# Nanobody mutations against a Roadblock/LAMTOR2 domain-containing protein

Target, a Roadblock/LAMTOR2 domain-containing protein from Erysiphaceae: MATTSNVSSIVTETMQRLSSKSSVIATIAIDRKTSTVLASSGQTGVFQFSKATTNAPAPNSSNESPPPTTSNITEFAVKIWDYVNNSLKMILDIDQEDDLKLLRVRTKKYELVIVPDNNYIFVVAHEIRP

Starting nanobody, numbered sequentially along its chain: QVQLVESGGGLVQAGGSLRLSCAASGFDISGAYTWWYRQAPGKEREWVAAIGGGSDDTWYADSVKGRFTISRDNAKNTVYLQMNSLKPEDTAVYYCNVKESKAFFPNKDYWGQGTQVTVSA

A model of the two together, with the target as the first chain:
């Protein structure tokens, strides 16, 4: 519970504001330089990958029990970080004086709003409304 | 308070080299775009080169490709412009520009005061 409290007050305040909206399923803050997850809130299990762990009669995975949710968030954060960097590269290839302010990606599952700045990437997953 | 200080300009003969520095304070340059611009007398300011945050991707104006190299030293919070094979048309005041990007807010631009580069024939 405690060690993420060393994250700057900017992240904490921003995450609280983002998480207060009723349509928000989950929120993640990612370090802009390292791709590491700085904070998360809400139902982060929505970021699961198609490579779900199988529990067929294969050997048990009791040797190490990293939380599946934490592993999925870490992989998700790296993918978002790459997407932001590549999107920024595309924008600057088109107009070297431009900047990336917001990405909005709607899938069948949710809508991701991705807001980068110099220090962070904020990701908000919203419900899709019919 | 964000401050940008350019240095390294001077007088050089055509074919020569200079390295410009843009030292930043009050701002972490490693996650941000930094641009070099130049302005010759009587002309509009023109973009020269850019370096991005994160992956250190670089971009160059066609007029300087292959001659200029932009780089960043995160430990010194400084961006450099190595200028080789200089031509008289490179004569200008060179400025660095950094955009402070804050999520959910407009960017804020910071400019240095510039450093003069003069290339003699």
């Amino acid at each position: 519970m405690a060690t993420t409290s060393n994250v700057s007050s900017i992240v904490t305040e921003t995450m609280q504001r983002l998480s207060s909206k009723s349509s928000v399923i989950a929120t993640i803050a990612i370090d802009r330089k390292t791709s590491t997850v700085l904070a998360s809130s809400g139902q982060t299990g929505v970021f699961q990958f198609s490579k779900a762990t199988t529990n067929a009669p294969a050997p048990n995975s009791s040797n190490e029990s990293p939380p599946p949710t934490t592993s999925n968030i870490t992989e998700f954060a790296v993918k978002i970080w790459d997407y932001v960097n590549n999107s920024l590269k595309m924008i600057l290839d088109i107009d070297q004086e431009d900047d990336l302010k917001l990405l909005r990606v709607r899938t069948k599952k949710y809508e991701l709003v991705i807001v980068p700045d110099n220090n962070y990437i904020f990701v908000v997953a919203h419900e899709i409304r019919p | 308070q964000v401050q940008l200080v350019e240095s390294g300009g001077g007088l050089v003969q055509a074919g020569g080299s200079l390295r410009l520095s843009c030292a930043a304070s009050g701002f972490d340059i490693s996650g941000a775009y930094t641009w070099w611009y130049r302005q010759a007398p009587g002309k509009e300011r023109e973009w020269v080169a850019a370096i991005g945050g994160g992956s250190d991707d670089t971009w160059y104006a066609d007029s300087v490709k292959g001659r200029f190299t932009i780089s960043r030293d995160n430990a010194k919070n400084t961006v450099y412009l190595q200028m080789n094979s200089l031509k008289p048309e490179d004569t200008a005041v060179y400025y660095c520009n950094v955009k402070e990007s804050k999520a959910f807010f407009p960017n804020k631009d910071y400019w240095g005061q510039g450093t003069q580069v003069t290339v003699s024939a």

All structures and binding changes here are computational predictions, not observations.

## Glutamate 100 to proline

How does this CDR3 mutant fare?

Prediction: The mutation is computed to be strongly unfavorable. Glu100 only grazes target Asn118, yet the mutant has no reliable pose. Proline may distort the loop's backbone.

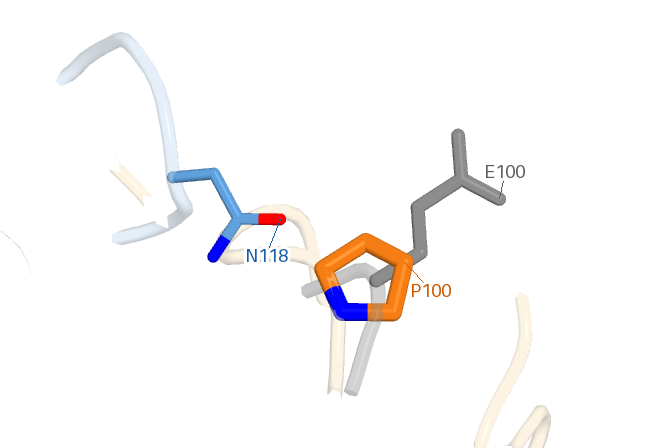
Glutamate 100 to proline, overlaid on the earlier pose near Asn118 (old side chain gray, new orange, target residues blue). Each close-up shows one of several predicted models, with close polar atoms joined by dashes; only those that persist from model to model count as bonds in the text.

## Lysine 99 to arginine

Does it matter which positive residue occupies this CDR3 position?

Prediction: Arginine is expected to help, and this mutant becomes the current lead. Lysine barely reaches the target, whereas arginine hydrogen-bonds to the backbone of target Glu97 and Asp98 and rests against Asp99. Its broad guanidinium group probably suits this acidic loop.

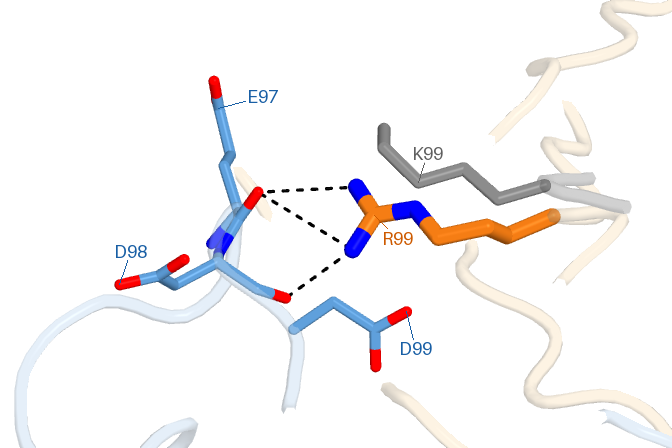
Lysine 99 to arginine, with target Glu97, Asp98 and Asp99.

## Glycine 31 to proline, proline 106 to alanine, asparagine 107 to lysine

What follows from changing CDR1 and CDR3 together?

Prediction: The modelled interaction gets much weaker, with no dependable pose. In the current lead, Gly31's backbone hydrogen-bonds to target Asn118, and Asn107 to target Asp99 and Lys101. Proline could disrupt the former, and lysine could repel Lys101.

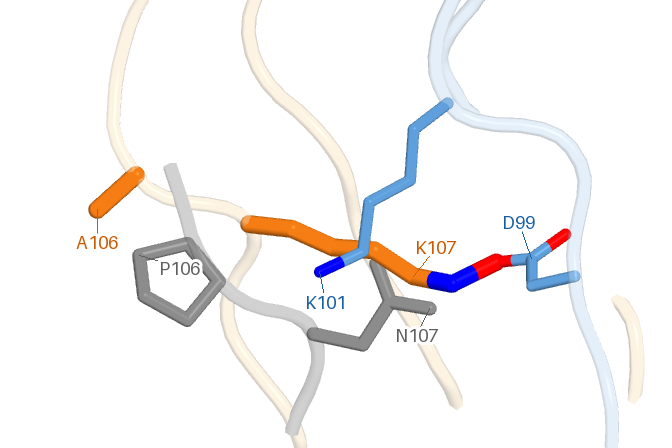
Asparagine 107 to lysine and proline 106 to alanine, near target Asp99 and Lys101.

## Alanine 32 to histidine, glycine 54 to tyrosine

What do rings in CDR1 and CDR2 do?

Prediction: The pair is computed to be neutral and is not kept. His32 packs against target Asn118, while Tyr54 hydrogen-bonds to it and meets target Arg32 and Leu88. These added contacts do not explain the unchanged outcome.

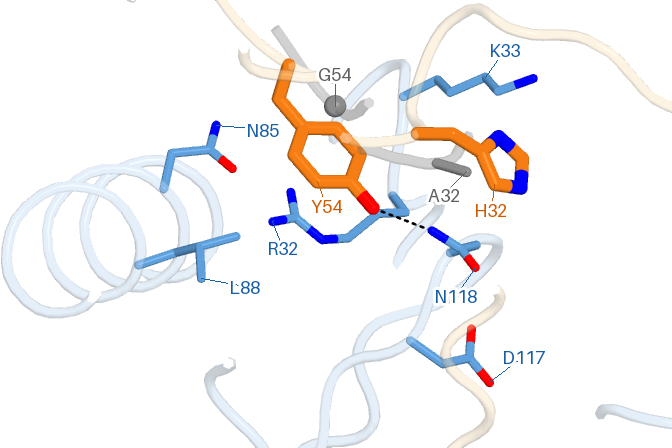
Glycine 54 to tyrosine and alanine 32 to histidine, near target Arg32, Leu88 and Asn118.

## Phenylalanine 27 to tryptophan, phenylalanine 104 to arginine

What happens when these CDR1 and CDR3 phenylalanines are replaced?

Prediction: The mutations are expected to hurt badly, leaving the pose uncertain. Phe27 is peripheral, but Phe104 lies against target Thr14, Leu18 and Val115, a largely nonpolar patch that probably disfavors a charge.

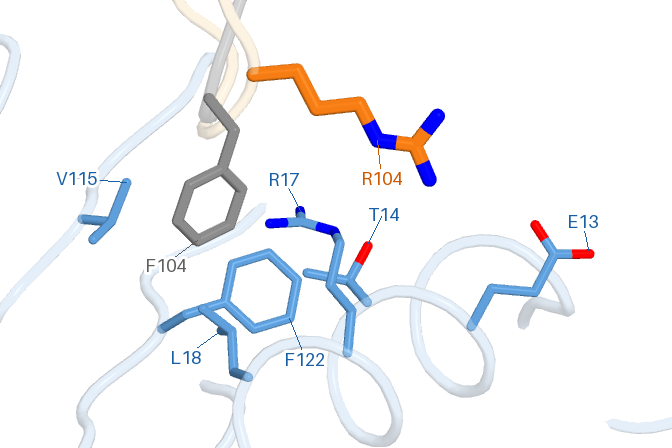
Phenylalanine 104 to arginine, near target Thr14, Leu18 and Val115.

## Arginine 99 to serine

How does a small polar residue perform here in CDR3?

Prediction: Serine is computed to be very unfavorable, and no convincing pose emerges. It is uncharged and probably too short to reach the target's acidic loop.

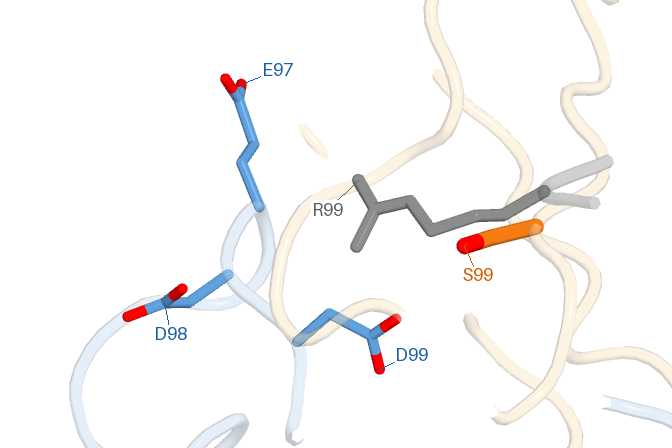
Arginine 99 to serine, overlaid on the earlier pose near target Glu97, Asp98 and Asp99.

## Aspartate 28 to serine, glycine 31 to asparagine, tyrosine 33 to tryptophan

How does this CDR1 combination compare?

Prediction: The modelled interaction weakens sharply. Asn31 adds a hydrogen bond to target Asn119, and Trp33 still covers target Leu88 and Leu92. However, Asp28's salt bridge and Ser30's hydrogen bond to target Lys33 disappear, which may contribute.

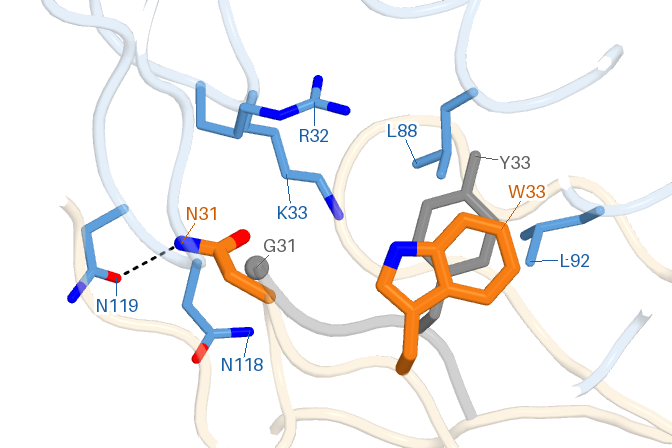
Tyrosine 33 to tryptophan and glycine 31 to asparagine, near target Leu88, Leu92 and Asn119.

## Phenylalanine 27 to leucine, serine 30 to tyrosine, arginine 99 to isoleucine

What comes of these CDR1 and CDR3 substitutions?

Prediction: They are expected to hurt greatly, and the mutant cannot be placed reliably. Isoleucine cannot make Arg99's side-chain hydrogen bonds, a plausible cause, though Ser30's bond to target Lys33 is also at stake.

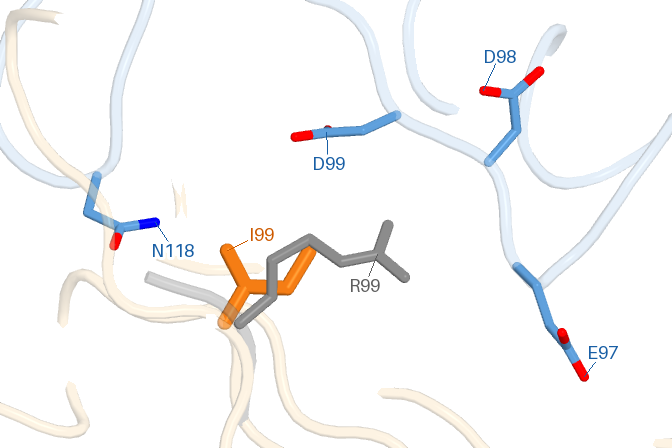
Arginine 99 to isoleucine, overlaid on the earlier pose near target Glu97, Asp98 and Asp99.

## Alanine 32 to glutamine, glutamate 100 to histidine, alanine 103 to lysine

What is the effect of these polar replacements in CDR1 and CDR3?

Prediction: The set is computed to be highly unfavorable, without a trustworthy pose. Ala32 and Glu100 only brush the target, but Ala103 nestles against target Val115, Asp117 and Phe122, where lysine may not fit.

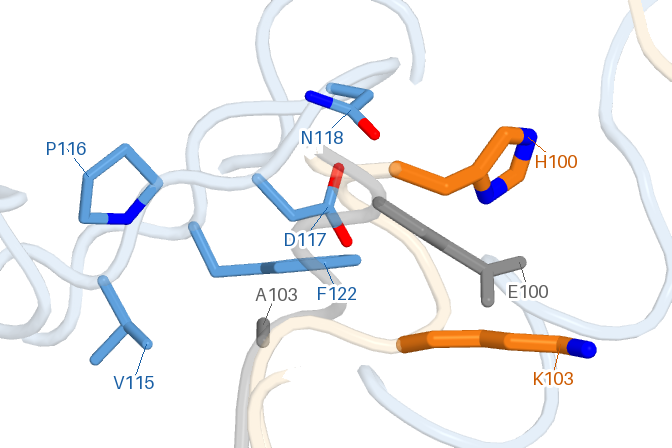
Alanine 103 to lysine and glutamate 100 to histidine, overlaid on the earlier pose near target Val115, Asn118 and Phe122.

## Glycine 53 to tyrosine, arginine 99 to tyrosine, serine 101 to lysine

How do these CDR2 and CDR3 mutations fare?

Prediction: The modelled interaction becomes far weaker, and its geometry is unresolved. Gly53 has no lasting contact to lose. Arg99's charge goes, however, and lysine may crowd the spot where Ser101's backbone pairs with target Asn118.

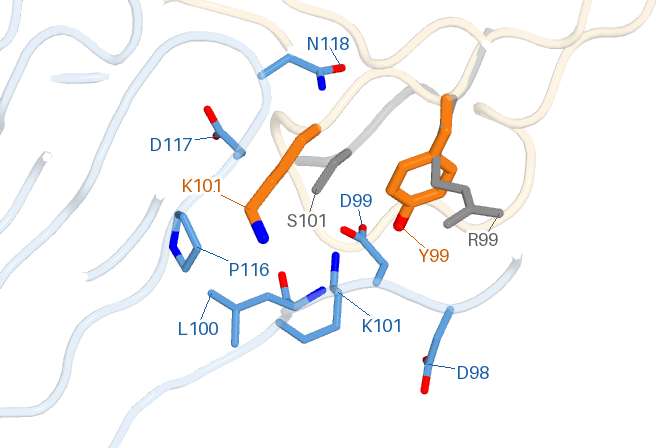
Arginine 99 to tyrosine and serine 101 to lysine, overlaid on the earlier pose near target Asp99 and Asn118.

## Serine 30 to glutamate

What does an extra acid in CDR1 do?

Prediction: It is expected to make little difference, so the current lead stays. A hydrogen bond to target Lys33 gives way to simple packing, with no salt bridge despite the opposite charges.

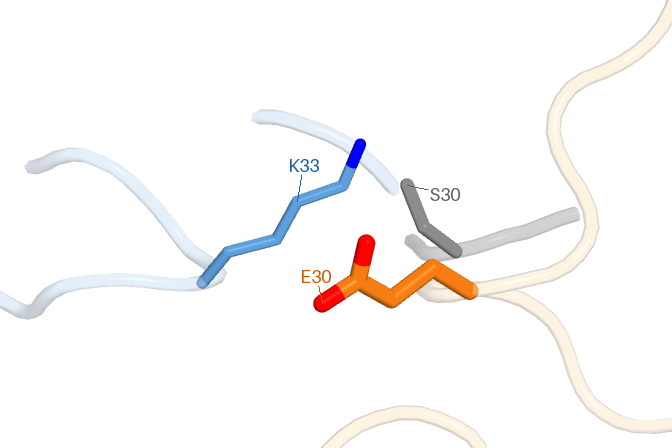
Serine 30 to glutamate, beside target Lys33.

## Glycine 54 to tyrosine, phenylalanine 104 to leucine

How does this CDR2 and CDR3 pair compare?

Prediction: The modelled interaction is about unchanged, and neither mutation is kept. Tyr54 lies against target Arg32 and Lys33, while Ser30 loses its bond to Lys33. Leu104 meets target Thr14, Arg17 and Leu18, suggesting that this patch does not require a ring.

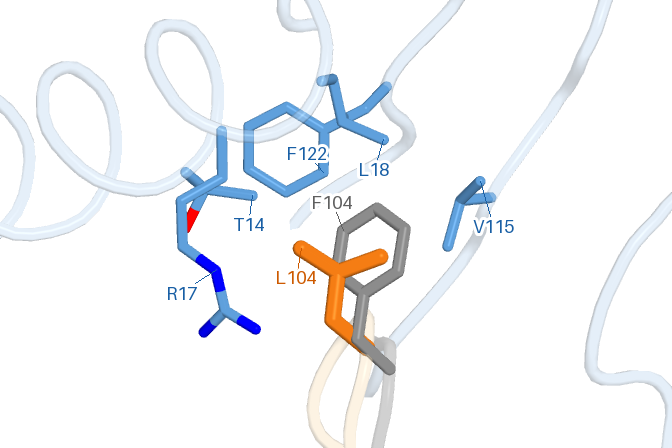
Phenylalanine 104 to leucine, near target Thr14, Arg17 and Leu18.

## Alanine 103 to isoleucine

What does a larger nonpolar residue do at this CDR3 position?

Prediction: It is expected to hurt severely. Isoleucine reaches target Thr14 and Leu18, but backbone hydrogen bonds from residue 103 to target Asp117 and from Phe105 to target Lys101 vanish. Its bulk probably displaces the loop.

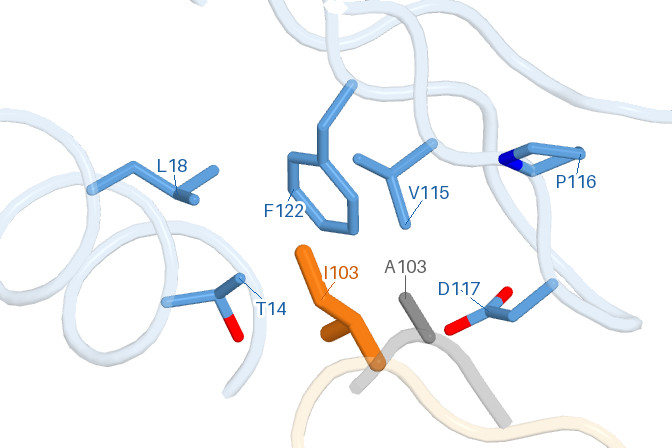
Alanine 103 to isoleucine, near target Thr14, Leu18, Asp117 and Phe122.

## Glycine 54 to tyrosine, asparagine 107 to serine

What results from combining these CDR2 and CDR3 mutations?

Prediction: The pair is computed to be favorable and becomes the current lead. Tyr54 packs against target Arg32 and Lys33 and hydrogen-bonds to the Asn118 backbone, while Asp28 and Ser30 release Lys33. Ser107 retains hydrogen bonds to target Asp99 and Lys101, and Ser101 gains one to Asp99. Earlier Tyr54 mutants were neutral, so serine may matter, but neither mutation is tested alone.

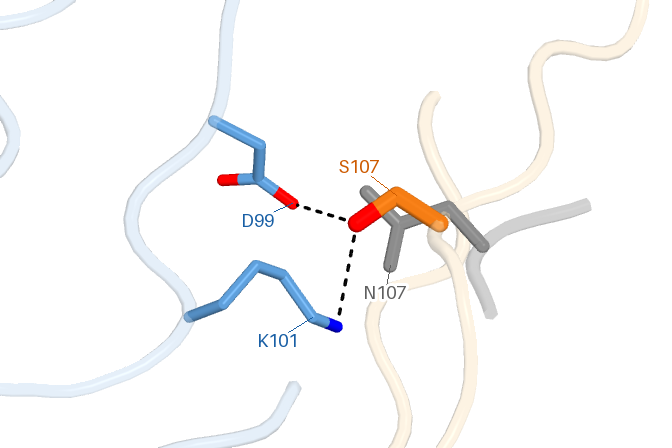
Asparagine 107 to serine, with target Asp99 and Lys101.

## Lysine 102 to arginine, phenylalanine 104 to leucine, phenylalanine 105 to glutamate

How does this CDR3 trio perform?

Prediction: The modelled interaction gets stronger, making this mutant the current lead. Residues 102 and 105 keep their backbone hydrogen bonds to target Lys101, Leu104 covers target Leu18 and Val115, and Tyr54 gains a bond to target Asn119. Glu105 might complement Lys101's charge, but the contacts do not clearly explain the gain.

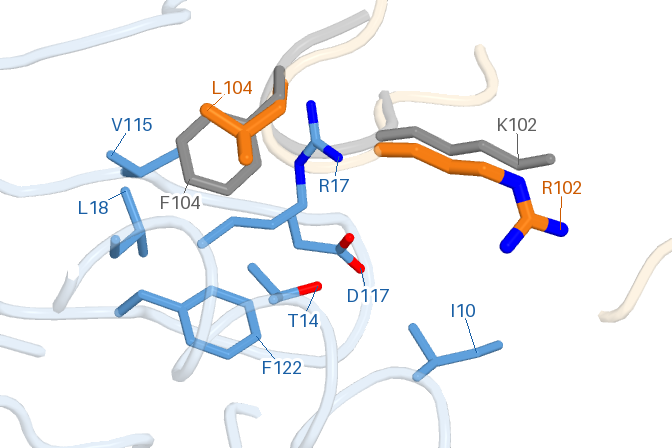
Phenylalanine 104 to leucine and lysine 102 to arginine, near target Leu18, Val115 and Asp117.

## Tyrosine 54 to glutamine, serine 107 to isoleucine

What happens when these CDR2 and CDR3 positions change again?

Prediction: The result is computed to be strongly unfavorable. Gln54 gives up target Arg32, Lys33 and Asn119 and merely skims Asn85. Ile107 touches target Asp99 and Lys101 but lacks serine's hydrogen-bonding hydroxyl. Either loss could be responsible.

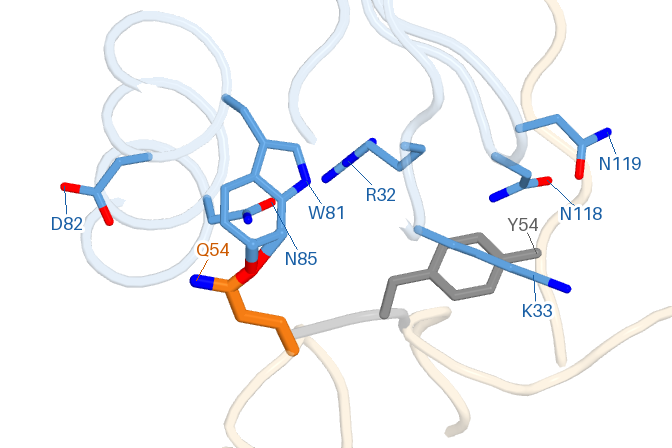
Tyrosine 54 to glutamine, near target Arg32, Lys33, Asn85 and Asn119.

## Glycine 31 to serine, tyrosine 33 to alanine

How does this CDR1 pair fare?

Prediction: It is expected to hurt. Ser31 loses the backbone hydrogen bond to target Asn118, and Ala33 no longer covers Leu88 and Leu92 on a target helix. New polar contacts elsewhere apparently fail to compensate.

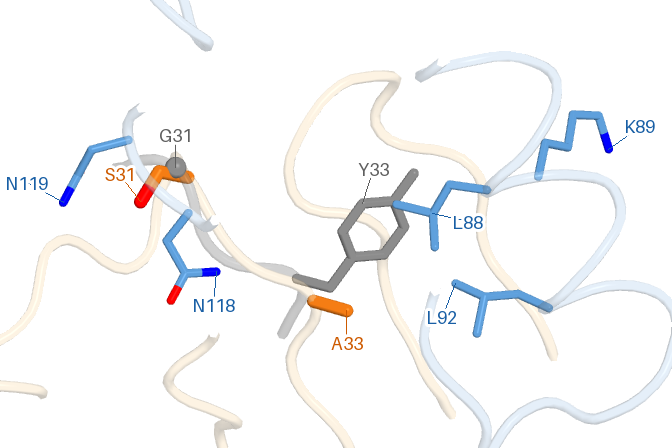
Glycine 31 to serine and tyrosine 33 to alanine, near target Leu88, Leu92 and Asn118.

## Serine 101 to asparagine, arginine 102 to lysine, alanine 103 to glycine

What follows from these neighboring CDR3 mutations?

Prediction: The modelled interaction gets much weaker. Asn101 preserves the pairing with target Asn118 but loses the bond to target Asp99, and Lys102 barely contacts target Lys101. Gly103 bonds to Lys101 but leaves target Asp117 and Phe122, and may loosen the loop.

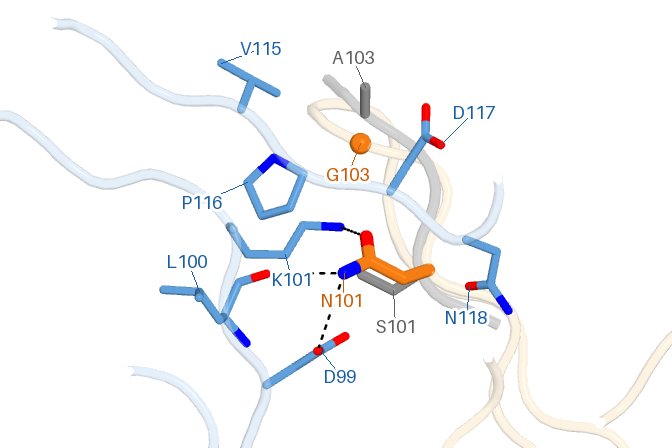
Serine 101 to asparagine and alanine 103 to glycine, near target Asp99, Lys101 and Asp117.

## What the predictions favor

The best design carries Tyr54, Arg99, Arg102, Leu104, Glu105 and Ser107, and is predicted to bind far better than the starting nanobody.

Its sequence: QVQLVESGGGLVQAGGSLRLSCAASGFDISGAYTWWYRQAPGKEREWVAAIGGYSDDTWYADSVKGRFTISRDNAKNTVYLQMNSLKPEDTAVYYCNVRESRALEPSKDYWGQGTQVTVSA

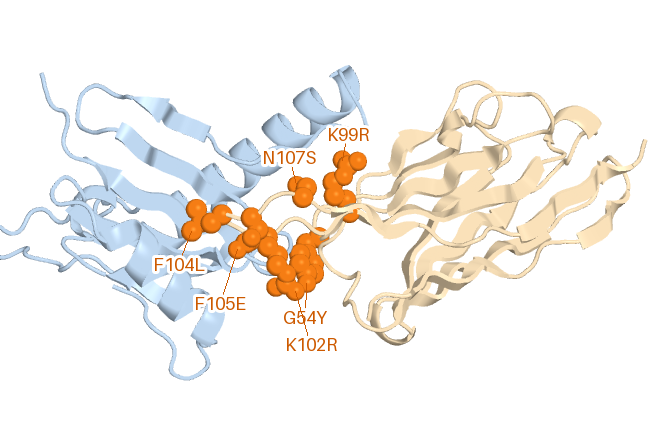
The final complex, with the target pale blue, the nanobody pale orange and changed side chains as orange spheres.

CDR3 carries much of the modelled interface. The predictions favor arginine at 99 against the target's acidic loop, and small polar residues at 101 and 107 beside target Asp99 and Lys101. They favor alanine at 103 against target Phe122, and leucine or phenylalanine at 104 over target Leu18 and Val115. Backbone hydrogen bonds tie this loop to target Lys101, Asp117 and Asn118.

Elsewhere, the favored design keeps Gly31 by target Asn118, Tyr33 over target Leu88 and Leu92, and Tyr54 against target Arg32 and Lys33. Its Asp57 and Trp59 meet target Lys89.

The clearest things to avoid are proline at 100, serine at 99 and isoleucine at 103, each strongly unfavorable alone in the predictions. A charge at 104, a nonpolar residue at 107 and a shortened side chain at 33 also look risky, though these are seen only alongside other mutations.